Substitutions in a minibinder for a molybdopterin synthase sulfur carrier subunit

The surface this binder covers is a patch of strands and adjoining loops that runs out to a glycine-rich tail. It belongs to the molybdopterin synthase sulfur carrier subunit from unclassified Candidatus Aminicenantes. All structures and binding effects described here are predicted by computation, not measured in a laboratory.

Target sequence: MEKKNTVEVTVKFITIMQKFSHQKKIVMSLPPEPEKTLQVIINKFDIPWKGKLEKSVRIFVRGQHWESFVEKKKSLKDGDEIAFIPISGGG

Starting minibinder, 86 residues: SKKLRRRTRKVLKKALKKMGVVLDPNSPKKEKLAEKLLKVLDAVANDPNYSEAVRKFVKDMKKILEDLDPLTQIRFFQDQMQRFAA

The two are predicted to dock like this:
Amino acid sequence: MEKKNTVEVTVKFITIMQKFSHQKKIVMSLPPEPEKTLQVIINKFDIPWKGKLEKSVRIFVRGQHWESFVEKKKSLKDGDEIAFIPISGGG
Amino acid sequence: SKKLRRRTRKVLKKALKKMGVVLDPNSPKKEKLAEKLLKVLDAVANDPNYSEAVRKFVKDMKKILEDLDPLTQIRFFQDQMQRFAA
Repeated sequence: MEKKNTVEVTVKFITIMQKFSHQKKIVMSLPPEPEKTLQVIINKFDIPWKGKLEKSVRIFVRGQHWESFVEKKKSLKDGDEIAFIPISGGG
Repeated sequence: SKKLRRRTRKVLKKALKKMGVVLDPNSPKKEKLAEKLLKVLDAVANDPNYSEAVRKFVKDMKKILEDLDPLTQIRFFQDQMQRFAA
């Protein structure tokens, strides 16, 4: 039995994140499981996520923190938007 | 720096109060609230009574928010205000 395991999601790269993506946004076919989704995006754009970026970038989906989205075991759906939003350092 | 974040938080709290903006992400008027939030940021960013560091910080924050949908604008801002209090 074969089932569809991807959804069409808009990925937005805010400010400095565009250095890795070279674009403000892209529509991607992504797995609906959020942990798999993140890894696919990181791999596609060769984003050095572990370390400083992981600590200084917030991910939001439908107005929810990514961590909250993962904790509640929510799945991505067609038409969802994921935003990678760098936080201001203040100095 | 932690000091600049705390100072900026205090400035933004006062500016929100002064302009009558109460951020509620569950409001049926969240699009209007998000517009008002951006106006508060713009007012602070352009007020010469604040230091250049505060104005630049707020200007950068406004630039980040401008590319987000209204709900994410409100929630990201609230997340940052909480971070600034730490």

The target offers hydrophobic side chains at Ile14, Phe60, Ile85 and Ile87, polar ones at Arg58 and His65, and accessible backbone at Gly63 and along the tail, Ser88 to Gly91. The binder meets them mainly with its fourth helix. Every substitution is in the binder, and each variant is made from and compared with the baseline, the best design so far.

1. Is R5M+R75N a gain, a loss or neutral for binding? Binder Arg5, in helix 1, hydrogen-bonds to the backbone of target Gly89, while Arg75, in helix 4, grazes target Phe60 and Gly63. Prediction: A gain, and this becomes the baseline. Asn75 hydrogen-bonds to the backbone of target Gly63, while Met5 only brushes target Ser88. The short amide may suit that loop better than a long arginine, though either substitution could be responsible.

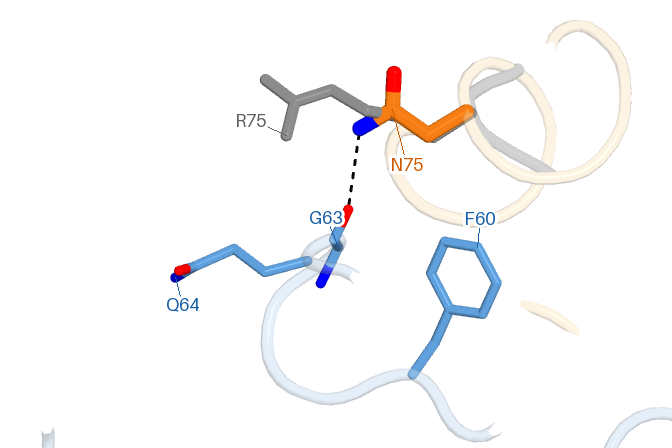
R75N beside target Phe60, Gly63 and Gln64, with the old side chain gray, the new one orange and target residues blue. These views use one predicted model apiece and draw its polar contacts as dashes; only those that persist from model to model count as bonds in the text.

2. Is this binder improved by L68M+F76R? Its loop residue Leu68 rests against target Ile14 and Ile85, and Phe76, in helix 4, against target Arg58, Phe60 and Ile85. Prediction: It appears not; computed binding worsens greatly. No reliable bound arrangement emerges, so the new contacts are unknown. An arginine plausibly fits poorly on a largely hydrophobic patch beside the target's positive Arg58.

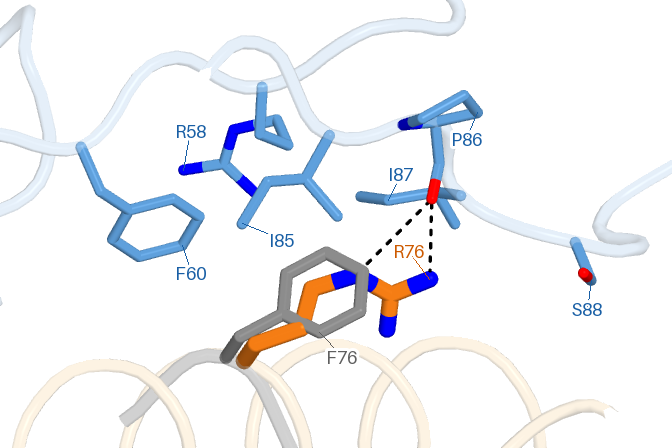
F76R with target Arg58, Phe60, Ile85 and Ile87.

3. Is L68Y+F76V worth pursuing for binding? The binder's Leu68 and Phe76 share target Ile85, the first also reaching target Ile14 and the second Arg58 and Phe60. Prediction: No, it is expected to bind far worse. The binder cannot be placed with any certainty. Tyrosine may crowd its site, or valine may be too short to replace the ring.

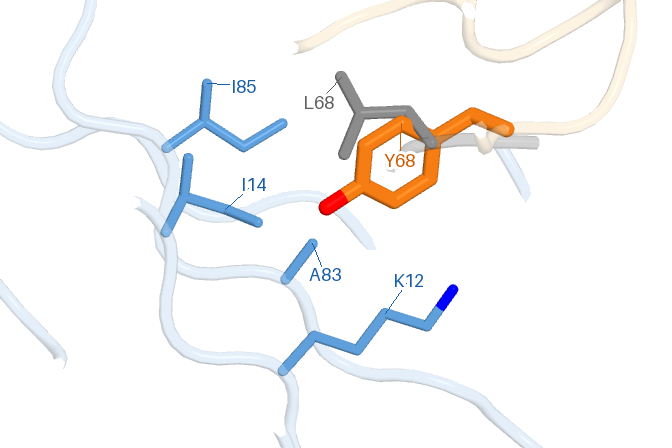
L68Y near target Lys12, Ile14, Ala83 and Ile85.

4. Would N75R+D79E make a stronger or weaker binder? In helix 4, Asn75 bonds to the backbone of target Gly63, while Asp79 forms a salt bridge with target Arg58 and touches His65. Prediction: Weaker. Arg75 only skims the target, and Glu79 keeps the salt bridge but leaves His65. Binder Thr72 picks up a bond to Gly63, yet the shorter pair of side chains seems to fit better.

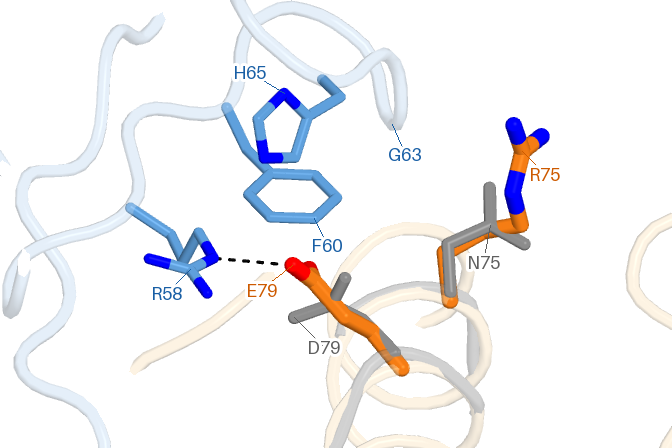
N75R+D79E with target Arg58, Phe60, Gly63 and His65.

5. Does F76W+D79Y count as a gain, a loss or neutral? Binder Phe76 lies against target Arg58, Phe60 and Ile85, and Asp79 pairs with that same arginine. Prediction: A large loss. Trp76 leaves Arg58 and hydrogen-bonds to the backbone of target Pro86, while Tyr79 hydrogen-bonds to Arg58 and touches target His65. These bonds probably fail to make up for the lost salt bridge or the added bulk.

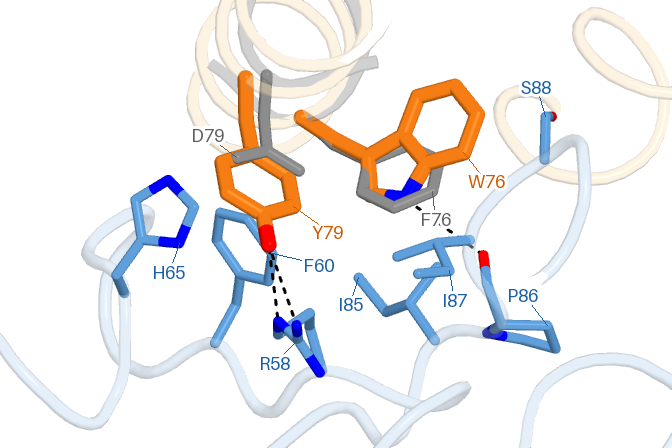
F76W+D79Y among target Arg58, Phe60, His65, Ile85 and Pro86.

6. Does Q80Y+F84Y improve the binder? Late in helix 4, Gln80 contacts target Ile87 and hydrogen-bonds to the backbone of target Ser88, which Phe84 just reaches. Prediction: Apparently not; modelled binding falls sharply. Neither tyrosine settles against the target, and binder Arg83 also loses its hold on Ile87 and Ser88. A loosened grip on the start of the tail is the likely cost.

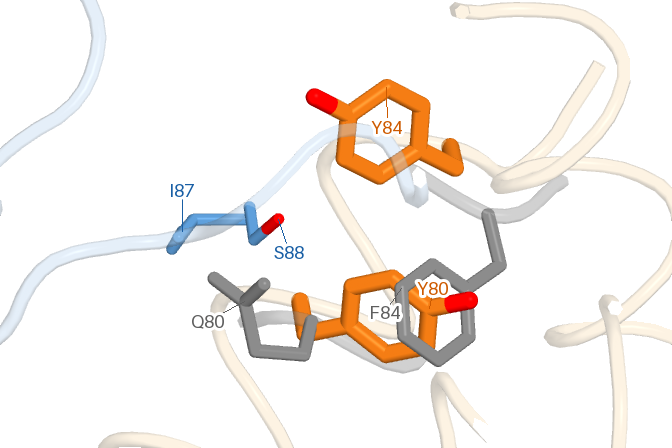
Q80Y+F84Y beside target Ile87 and Ser88.

7. Is F76A+D79E worth taking further? Binder Phe76 spans target Arg58, Phe60 and Ile85, and Asp79 engages target Arg58 and His65. Prediction: No, computed binding is much worse. Ala76 reaches only Phe60, although Glu79 keeps the salt bridge, hydrogen-bonds to His65 and touches target Ile87. Losing the ring's hydrophobic coverage probably outweighs these additions.

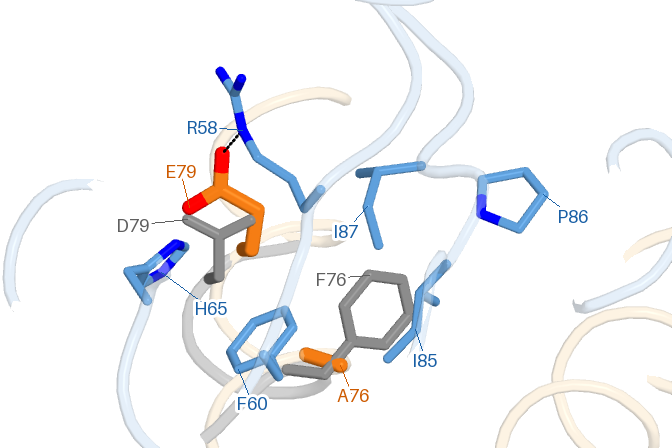
F76A+D79E with target Arg58, Phe60, His65, Ile85 and Ile87.

8. With L71E+Q80L+R83M, would you call the binder stronger or weaker? In helix 4, Leu71 touches target Gly63, while Gln80 and Arg83 both contact target Ile87 and bond to the Ser88 backbone. Prediction: Much weaker. Glu71 grazes target Arg62 and Gly63, Leu80 has no lasting partner, and Met83 retains only Ile87. Losing the hydrogen bonds to the tail may cost more than is saved by removing a positive charge near target Arg58.

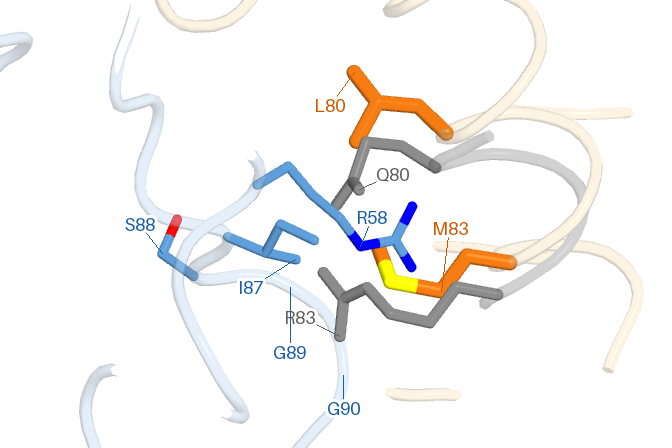
Q80L+R83M near target Arg58, Ile87, Ser88 and Gly89.

9. Should L68V+D79N be labelled a gain, a loss or neutral? Binder Leu68 touches target Ile14 and Ile85, and Asp79 meets target Arg58 and His65. Prediction: A large loss. Val68 reaches only Ile85, and Asn79 is left with a hydrogen bond to Arg58. Asparagine is close to aspartate in size, so the missing charge is a plausible cause, though the shorter valine may contribute.

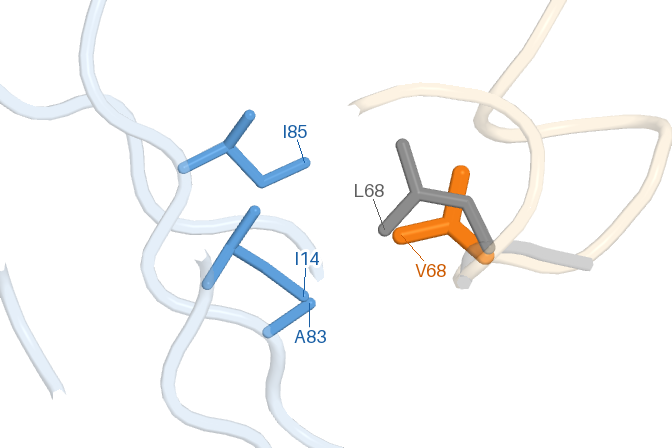
L68V beside target Ile14, Ala83 and Ile85.

10. Is the binder improved by F57Y+I64L? In helix 3, Phe57 leans on target Ser88 and Gly90, and Ile64 on target Ile14. Prediction: It appears not; expected binding is far poorer. Tyr57 leaves Gly90 but hydrogen-bonds to the Ser88 backbone, and Leu64 adds target Ile85. The contacts do not explain so large a decline.

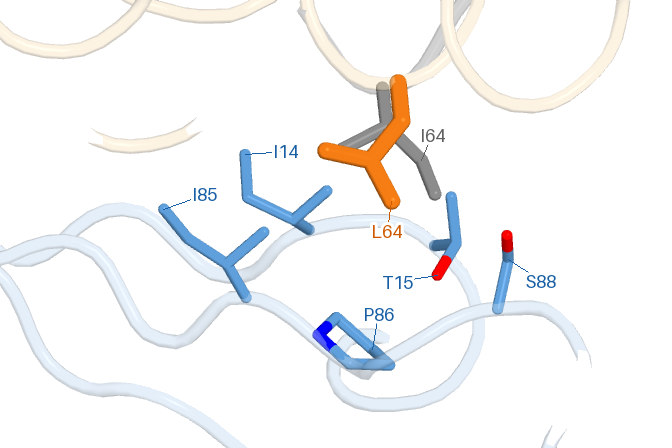
I64L with target Ile14, Thr15 and Ile85.

11. Does F57E+T72Y merit pursuing? Binder Phe57 lies along the target's tail at Ser88 and Gly90, and Thr72, in helix 4, sits against target Phe60. Prediction: No, it is expected to bind far worse. The modelling yields no trustworthy complex. Tyrosine may be too large for the threonine's space, and a charged glutamate may be a poor replacement for a hydrophobic ring.

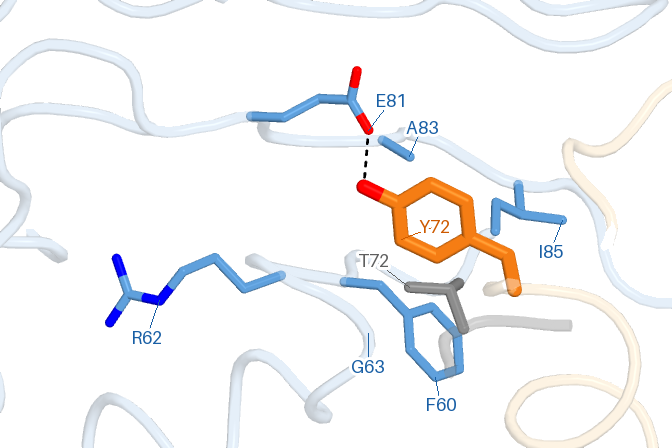
T72Y near target Phe60, Arg62, Gly63 and Ile85.

12. Would L4W+F57N+F76I leave the binder stronger or weaker? Its Leu4, in helix 1, and Phe57 both touch the target's tail, while Phe76 covers target Arg58, Phe60 and Ile85. Prediction: Far weaker. Trp4 and Asn57 make no persistent contact, and binder Arg83 loses its bond to target Ser88. Ile76 keeps the ring's partners and adds target Ile87, so release of the tail may be part of the cause.

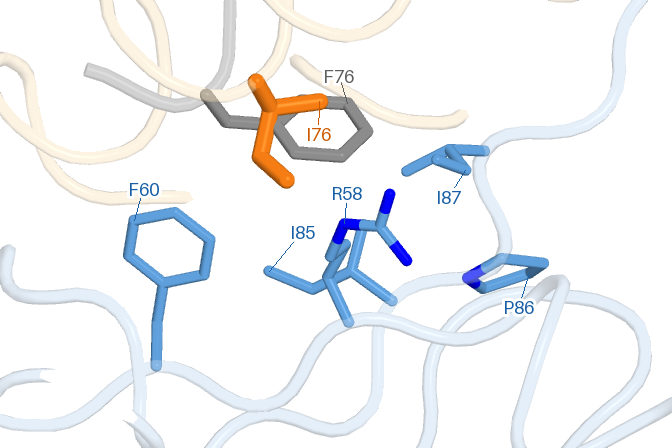
F76I among target Arg58, Phe60, Ile85 and Ile87.

13. Is R9H+L71K+R83Y a gain, a loss or neutral? Binder Arg9, in helix 1, has no regular target partner, and Leu71 touches target Gly63. Binder Arg83 holds target Ile87 and Ser88 but sits near the similarly charged Arg58. Prediction: A gain, and all three substitutions enter the baseline. Tyr83 lies along target Ile87, Ser88 and Gly89, Lys71 still touches Gly63, and His9 stays off the interface. Trading charge repulsion for a ring against the tail is a likely benefit, though it is not tested alone.

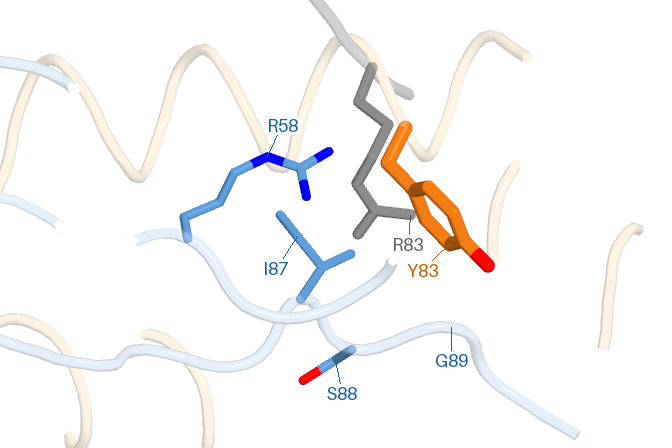
R83Y with target Arg58, Ile87, Ser88 and Gly89.

14. Does T8V+F57L+D60E improve on this baseline? Binder Phe57 now touches only target Ser88, while Thr8 in helix 1 and Asp60 in helix 3 make no sustained contact. Prediction: It appears not; computed binding is about the same, and the baseline stays. Leu57 just brushes Ser88, and Val8 and Glu60 remain uninvolved. The ring at binder position 57 seems dispensable here, at least when a hydrophobic residue replaces it.

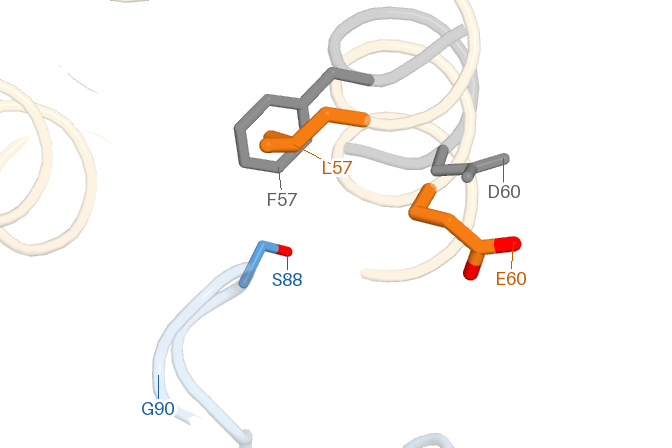
F57L+D60E with target Ser88 and Gly90.

15. Is D79H+Q80Y+Y83I worth pursuing for binding? Binder Asp79 bonds to target Arg58 and His65, while Gln80 and Tyr83 both engage target Ile87 and Ser88. Prediction: No, modelled binding is much worse. His79 hydrogen-bonds to Arg58 without a salt bridge, and Ile83 scarcely reaches the target. Tyr80 keeps Ile87 and the Ser88 backbone bond, so the lost charge and the smaller side chain at 83 are likelier causes.

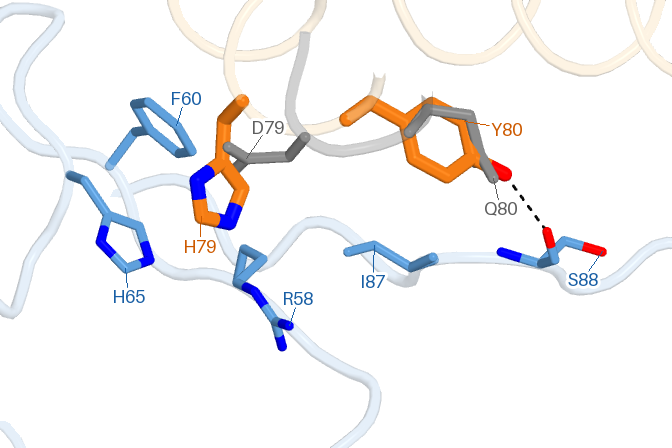
D79H+Q80Y beside target Arg58, Phe60, His65, Ile87 and Ser88.

16. If F57R+L68A+F76L were made, would the binder be stronger or weaker? Its Phe57 touches target Ser88, Leu68 touches target Ile85, and Phe76 now spans target Arg58, Phe60 and Ile85 through Ile87. Prediction: Much weaker. Arg57 and Ala68 make only glancing contact, Leu76 keeps just Phe60 and Ile85, and binder Ile64 leaves target Ile14 and Thr15. The smaller residues at 68 and 76 probably leave the hydrophobic patch poorly covered.

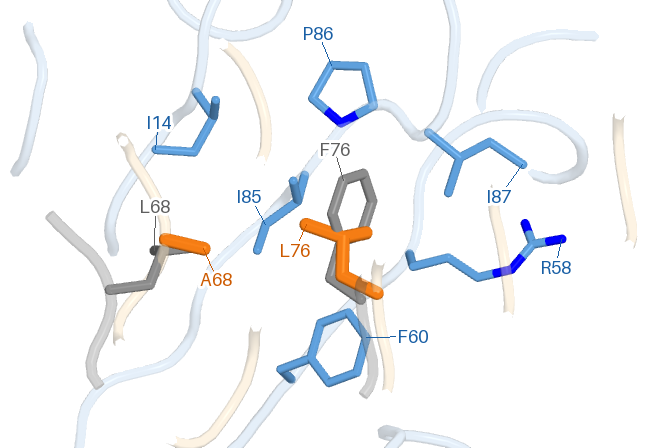
L68A+F76L near target Ile14, Arg58, Phe60 and Ile85.

17. Does I64V+D79N amount to a gain, a loss or no change? Binder Ile64 rests on target Ile14 and Thr15, and Asp79 bonds to target Arg58 and His65. Prediction: A large loss. Val64 gives up Thr15, while Asn79 trades the salt bridge for a hydrogen bond and touches His65 without bonding. Both variants carrying D79N fare badly, which suggests that the charge matters, although each also shortens a hydrophobic side chain.

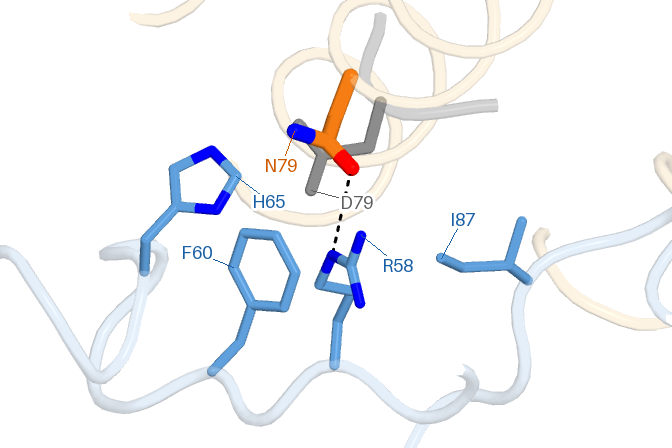
D79N with target Arg58, Phe60, His65 and Ile87.

18. Is this binder improved by S1K+F57W+F76L? Its Ser1 shares a backbone hydrogen bond with target Gly90, Phe57 touches target Ser88, and Phe76 covers the patch around target Phe60. Prediction: It appears not; expected binding drops steeply. Lys1 loses the bond, Trp57 only skims the tail, and Leu76 misses target Arg58 and Pro86. A poorer fit at both the tail and the strands is the probable reason.

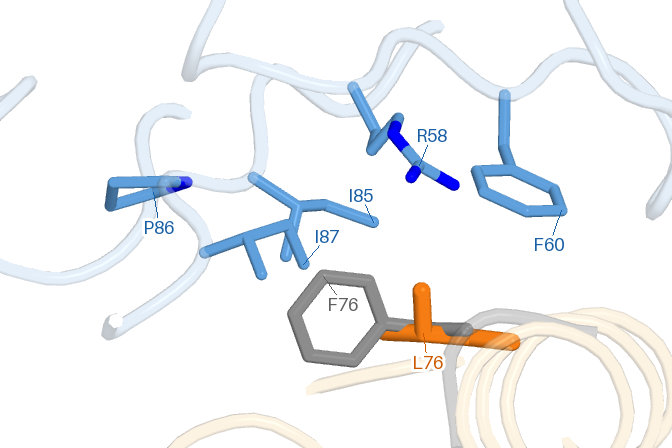
F76L among target Arg58, Phe60, Ile85, Pro86 and Ile87.

The best design overall is variant 13, which carries R5M+R9H+L71K+R75N+R83Y. It is predicted to bind far better than the starting design, and its interface is modelled with confidence.

Final sequence: SKKLMRRTHKVLKKALKKMGVVLDPNSPKKEKLAEKLLKVLDAVANDPNYSEAVRKFVKDMKKILEDLDPKTQINFFQDQMQYFAA

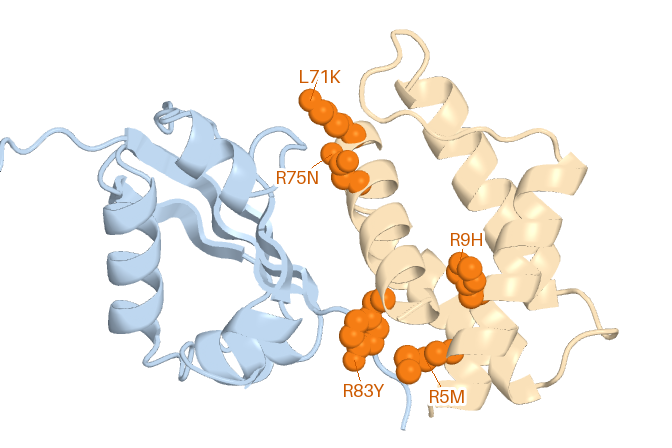
The whole final complex, with the target pale blue, the binder pale orange and side chains that differ from the start as orange spheres.

What does this target want from a binder? The predictions favor an interface carried by helix 4, though substitutions always come in groups, so each position's role is an inference. At its center, binder Phe76 covers target Arg58, Phe60 and Ile85 through Ile87, while the short, negative Asp79 pairs with target Arg58 and bonds to His65. Every variant that replaces either is predicted to bind worse.

Around that center, the predictions favor amides that bond to target backbone: Asn75 to Gly63, and Gln80 to Ser88. They also favor a tyrosine at binder position 83 along the tail, a compact Thr72 against target Phe60, and the aliphatic Ile64 and Leu68 over target Ile14 and Ile85. Binder position 71 accepts leucine or lysine, and position 57 phenylalanine or leucine.

The predictions argue against resizing the ring at 76, neutralizing 79, shortening 64 or 68, and placing positive charge beside target Arg58. Nor do they favor giving up hydrophobic coverage or the salt bridge for the sake of an extra hydrogen bond.